The binder in this study covered a helical face of a DUF1016 family protein from Clostridia, possibly a single domain of the full protein. Aromatic and aliphatic side chains make up much of this face, with polar and positively charged ones among and around them. Every structure and every effect on binding described here was computed, and none was measured.

The target sequence: MDNFVKTDDILNDMCGIIESSQKAAYQAVNTLLVQRNWLIGYRIAEEELGGDERSEYGLKVIKKISKELTQRYGKGYDRSNLYHCCYAGTIYRNVLGRMIKKQ

The starting design, an 82-residue minibinder: MPEEEIKLAQAELSKLQDILQSVSGRSAEEAVRVLKEKFPGYSDEDIAELLEVFAVFMPFPKGDRDLRETIRIILRALRKER

Predicted structure:
């Protein structure tokens, strides 16, 4: 979309401005949520050393954190979700490593 | 060293989100064909793993059931699961 040149259709120009702004806001929120979930997973993995979140120690850490985060922030921080954040970061890092090597 | 990895992940997941919205309502086979076209050099398992990452890193809250179902159907096709 040409964001400088106005057209003869002021309503269409206004709709474009509004819709563009709404899309940008939606994308910005999603960017921050991806960053949040990545950092949560990274921080838990650092606590467990070596990334073995299925160890007895790792399961206790995730359980404790899940209980506290749920109390403070509500739904969305159950143990399964926190575990998956750790695992997803590892998975993506492996995918990224494979793609870089193919260059 | 998460900063650059986060930026790459955000860019790829945003691209994936746009693709998933564009193939909503299509068959799993059509969706897989589009994904393989848009991610050249990625194996079926690379794409499947990228979809799993997307499903985890998007918001925890409910409300996007059609997107989650679309992802599940595509993953099943990519991995030939039953």
């Amino acid at each position: 979309m040409d964001n400088f040149v106005k057209t003869d259709d002021i309503l269409n120009d206004m709709c474009g401005i509004i819709e563009s702004s709404q899309k940008a806001a939606y994308q910005a929120v999603n960017t921050l949520l991806v960053q949040r979930n990545w950092l949560i997973g990274y921080r838990i993995a650092e606590e467990e050393l070596g990334g073995d979140e299925r160890s007895e120690y790792g399961l206790k850490v995730i359980k404790k954190i899940s209980k506290e985060l749920t109390q403070r922030y509500g739904k969305g921080y159950d143990r399964s979700n926190l575990y998956h954040c750790c695992y997803a970061g590892t998975i993506y890092r492996n995918v990224l490593g494979r793609m870089i090597k193919k260059q | 060293m998460p900063e650059e990895e986060i930026k790459l992940a955000q860019a790829e997941l945003s691209k994936l989100q746009d693709i998933l919205q564009s193939v909503s309502g299509r068959s799993a086979e059509e969706a897989v064909r589009v994904l393989k076209e848009k991610f050249p050099g990625y194996s079926d398992e690379d794409i499947a793993e990228l979809l799993e990452v997307f499903a985890v890193f998007m918001p925890f809250p409910k409300g996007d059931r059609d997107l989650r179902e679309t992802i599940r159907i595509i993953l099943r096709a990519l991995r030939k699961e039953r």

The binder met the target with helix 1, helix 3 and the loops on either side of helix 3. Each round made one swap in the best design so far and was compared with that design.

Round 1 changed E to W at position 52 in helix 3, where the glutamate only grazed the target's I91. The swap was predicted to be neutral and was not kept. The tryptophan lay against the target's H84, Y87, A88 and I91, so there was apparently room for a large ring, but the added contact brought no evident gain.

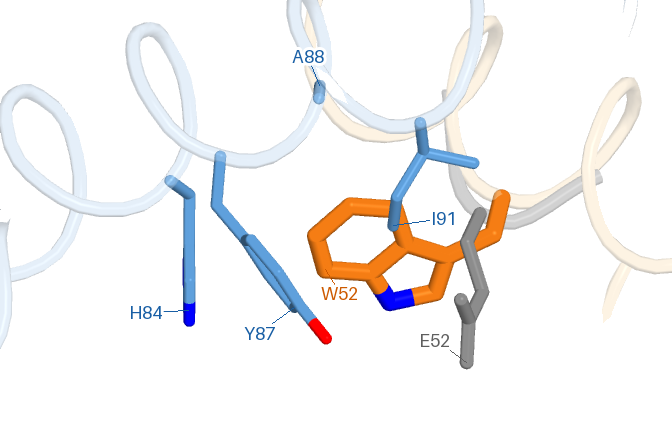
E to W at position 52 beside the target's H84, Y87, A88 and I91, with the old side chain gray, the new one orange and the target's residues blue. The close-ups each come from a single predicted structure, whose polar contacts are dashed; the text goes by what most predictions agree on, which may be fewer bonds.

Round 2 tried E to N at position 12 in helix 1. The glutamate packed against the target's Y92 and formed a hydrogen bond with it. The prediction was deleterious, and the variant had no reliable placement on the target. Asparagine is shorter and uncharged, so it may have been a poorer partner for the tyrosine.

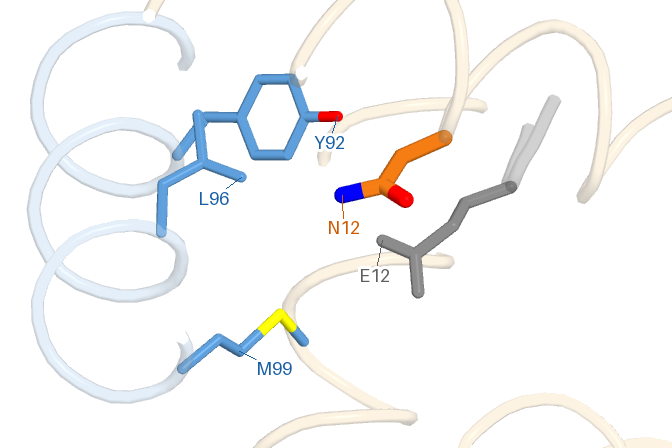
E to N at position 12, with the target's Y92, L96 and M99.

Round 3 put the same contact with the target's Y92 to another test, with E to S at position 12. This too was predicted to be deleterious, again without a dependable bound structure. Both replacements could form hydrogen bonds, which suggests that the reach or charge of glutamate mattered beyond simple polarity.

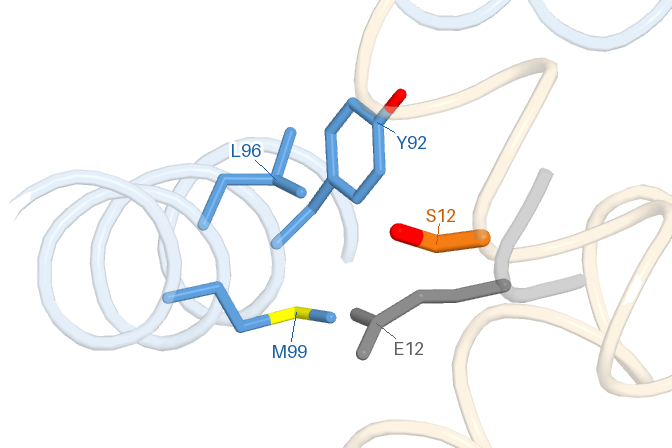
E to S at position 12, with the target's Y92, L96 and M99.

In round 4, Y to K at position 42 replaced a tyrosine in the loop before helix 3 that rested on the target's M99. The swap came out as deleterious in the prediction, and the binder's position became uncertain. Aromatic rings pair well with methionine, whereas lysine probably offered poorer packing and brought a positive charge near the target's K102.

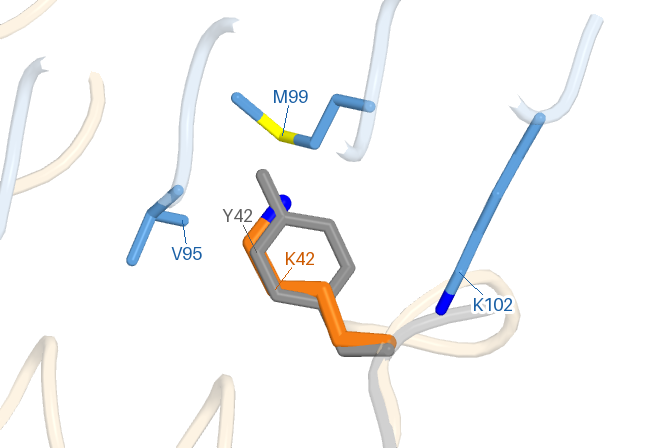
Y to K at binder position 42, with the target's V95, M99 and K102.

Round 5 made V to I at position 56 in helix 3, where valine touched the target's H84, C85 and A88. The predicted effect was neutral, so valine stayed. Isoleucine kept H84 and A88 and exchanged C85 for Y87, while the binder's D46 lost its salt bridge to the target's K102. The extra carbon seems to have rearranged the contacts without improving them.

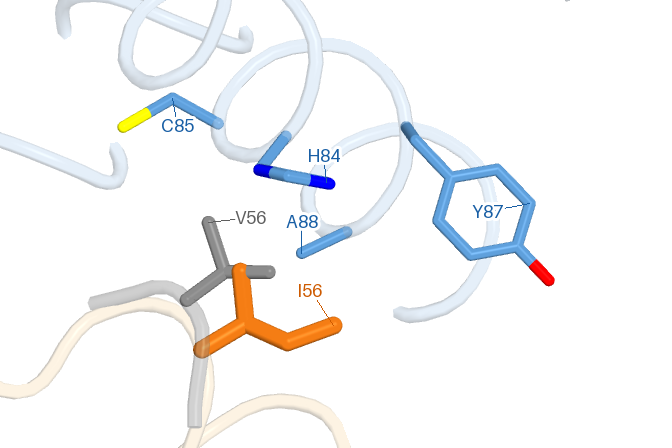
V to I at position 56, with the target's H84, C85, Y87 and A88.

Round 6 changed Q to I at position 10 in helix 1, where glutamine leaned on the target's T31. This swap was predicted to be beneficial and was carried forward. Isoleucine packed against the target's T31, V34 and Q35, and the binder's M58 also came into contact with V34. A shorter, branched side chain may have fitted against this target helix more snugly than the long glutamine.

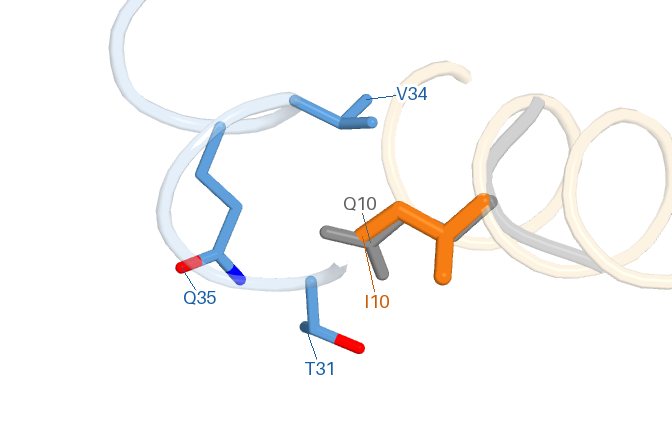
Q to I at position 10, with the target's T31, V34 and Q35.

Round 7 introduced P to K at position 59, in the loop after helix 3. The proline sat against the target's N30 and L33. A strongly deleterious effect was predicted, and no trustworthy complex emerged. Proline restricts the backbone and presents a compact nonpolar ring, so lysine may have both loosened the loop and weakened its packing on L33.

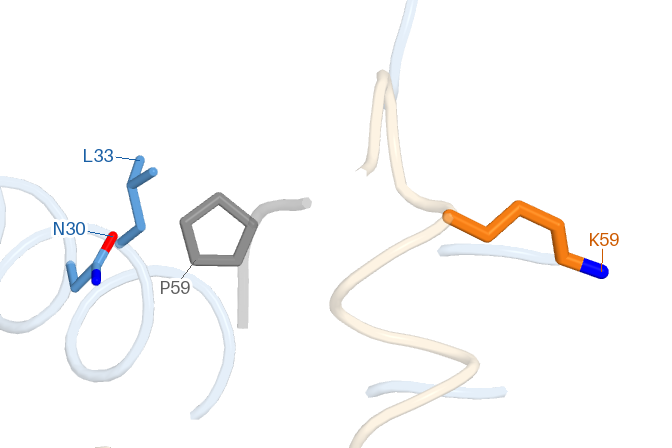
P to K at position 59, with the variant laid onto the earlier design's pose beside the target's N30 and L33.

Round 8 tried V to F at position 53 in helix 3, where valine nestled among the target's A88, I91 and Y92. The swap was predicted to be strongly deleterious, leaving the binding arrangement unresolved. Both residues are hydrophobic, so size and shape were the likely problem. Unlike neighboring position 52, this site seemed too enclosed for a ring.

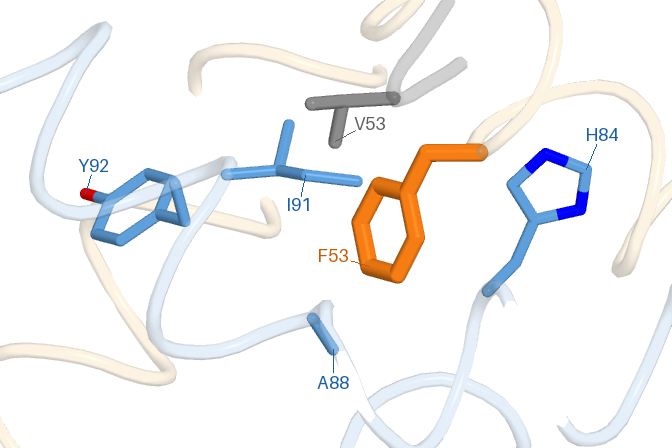
V to F at position 53, with the target's H84, A88, I91 and Y92.

Round 9 made P to W at position 2, where proline at the start of helix 1 touched the target's Y42. The computed outcome was deleterious. Tryptophan still packed on that tyrosine, but the binder's E5 lost its salt bridge to the target's R93. The bulky ring may have shifted the end of the helix, costing a charge pair without adding a new partner.

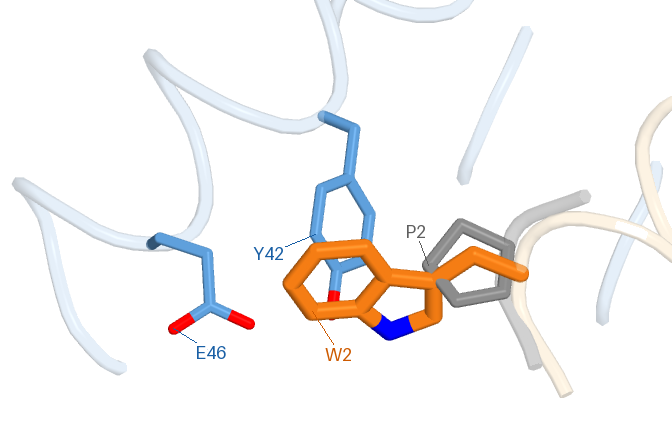
P to W at position 2, with the target's Y42 and E46.

In round 10, A to K at position 9 replaced a helix 1 alanine that packed against the target's W38 and Y92. The prediction was strongly deleterious, and the binder could not be placed with any certainty. A long, charged side chain probably found no room against those rings, and the target's nearby R93 may have repelled it.

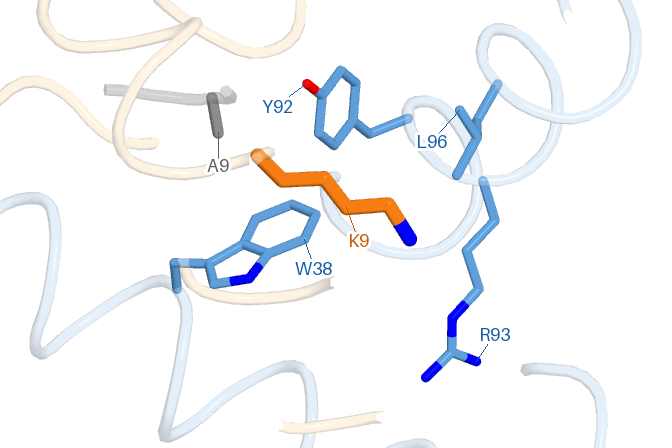
A to K at position 9, with the target's W38, Y92, R93 and L96.

Round 11 tried A to G at position 9, removing the methyl group that touched the target's W38 and Y92. The swap was predicted to be beneficial, and glycine joined I10 in the best design so far. Its backbone formed a hydrogen bond with the target's Y92. The binder's E5 gained packing and a hydrogen bond with the target's Y42, and the backbone of the binder's I6 bonded to W38. In exchange, E5 and I6 stopped packing on W38, and I10 left the target's T31. Glycine usually destabilizes a helix, but here it plausibly let the backbone settle closer to the target. A shortage of space would explain the lysine result as well.

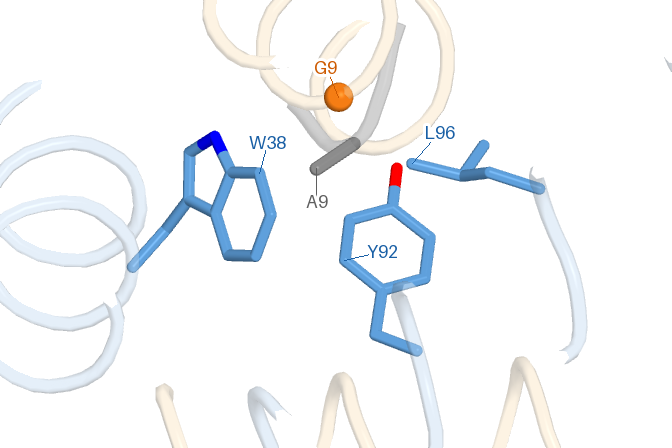
A to G at position 9, with the target's W38, Y92 and L96.

Round 12 changed F to R at position 57 in helix 3. The phenylalanine was surrounded by the target's V34, N37, W38, C85 and A88, with its backbone hydrogen-bonded to N37. This was predicted to be strongly deleterious, and no credible docked structure resulted. Arginine would presumably have buried a charge in a largely nonpolar pocket better filled by a ring.

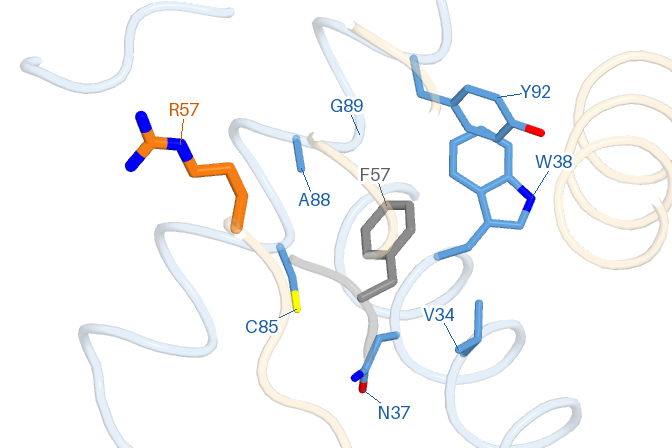
F to R at position 57, with the variant laid onto the earlier design's pose among the target's V34, N37, W38, C85, A88, G89 and Y92.

Round 13 made Q to E at position 17 in helix 1, where glutamine by then packed on the target's T31 and shared a hydrogen bond with it. The prediction was neutral, and glutamine was retained. Glutamate kept those contacts and added a hydrogen bond to the target's N30, while the binder's F60 lost its packing on the target's Y26. The gain and loss may have offset each other.

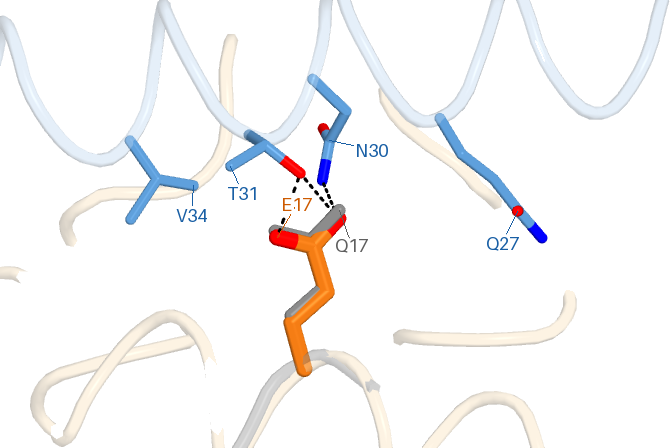
Q to E at position 17, with the target's Q27, N30, T31 and V34.

Round 14 tried L to F at position 67 in helix 4, which had no persistent contact with the target. The swap was predicted to be neutral and was set aside. Phenylalanine made no lasting contact either, probably explaining the lack of effect, although the binder's D64 gained a backbone hydrogen bond to the target's Y26.

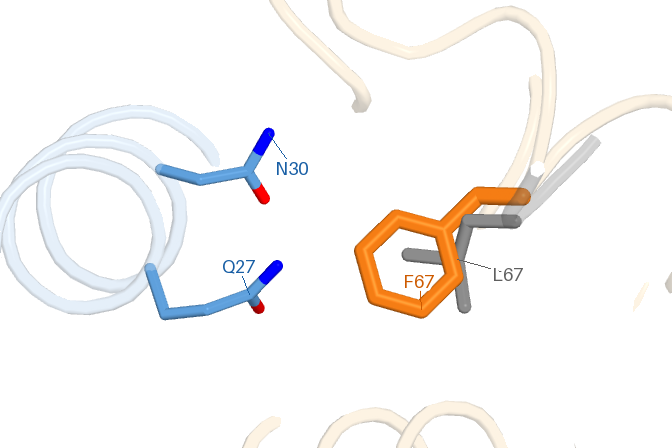
L to F at position 67, with the target's Q27 and N30.

Round 15 changed M to L at position 58, a loop residue that only brushed the target's V34. A beneficial effect was predicted, and leucine was kept. It made only light contact with the target's N30, V34 and N37, while the binder's Q17 gained a hydrogen bond to N30. These small changes do not fully explain the result, though the less flexible leucine may have steadied the loop.

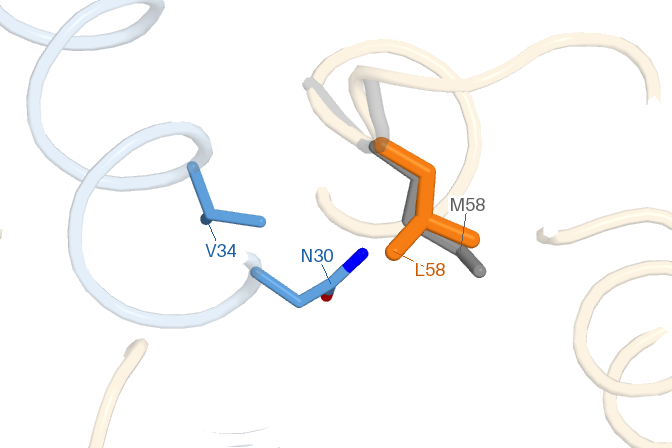
M to L at position 58, with the target's N30 and V34.

Round 16 made I to N at position 10, where isoleucine now packed on the target's Q35. The swap was predicted to be neutral, so isoleucine remained. Asparagine kept that packing, bonded to Q35 through its backbone and formed a hydrogen bond with the target's W38. The binder's I6 gained contact with the target's L39, but its S14 lost a hydrogen bond to Q35, and its Q17 lost those to the target's N30 and T31. Since a polar residue did about as well here, the earlier gain over glutamine may have owed more to compactness than to hydrophobicity.

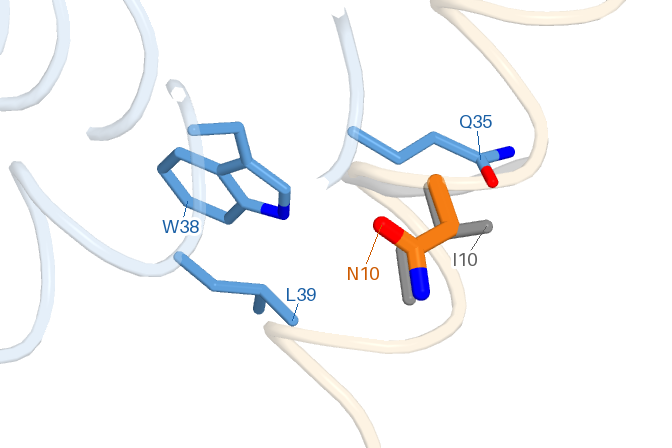
I to N at position 10, with the target's Q35, W38 and L39.

The best design overall combined Q to I at position 10, A to G at position 9 and M to L at position 58. It was predicted to be far better than the start, with a confidently modelled interface.

The final sequence: MPEEEIKLGIAELSKLQDILQSVSGRSAEEAVRVLKEKFPGYSDEDIAELLEVFAVFLPFPKGDRDLRETIRIILRALRKER

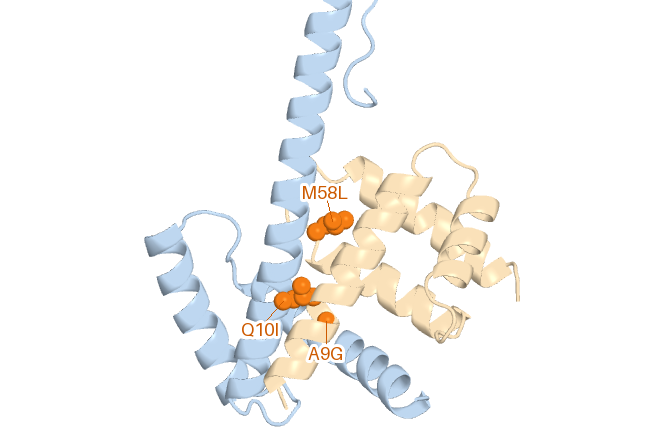
The whole final complex, with the target pale blue, the binder pale orange and the side chains that differ from the start as orange spheres.

For this target, the predictions favor a close fit around its W38 and Y92. On binder helix 1, that means glycine at position 9, a compact residue such as isoleucine or asparagine at 10, and glutamate at 12, although in the final model that glutamate packed on the target's L96 and no longer bonded to Y92. On helix 3, they favor a small hydrophobic residue at 53 against the target's A88, I91 and Y92, and phenylalanine at 57 in the pocket beside the target's V34 and W38. In the loops, they favor tyrosine at 42, leucine at 58 and proline at 59.

Around this core, the binder's E5, D46 and E49 paired with the target's R93, R98 and K102, though none of those acidic residues was itself swapped. The predictions argue against positive charges at binder positions 9, 42, 57 and 59, large rings at 2 and 53, and short polar residues at 12. Extra bulk at 52, 56 or 67 was tolerated but brought no predicted benefit.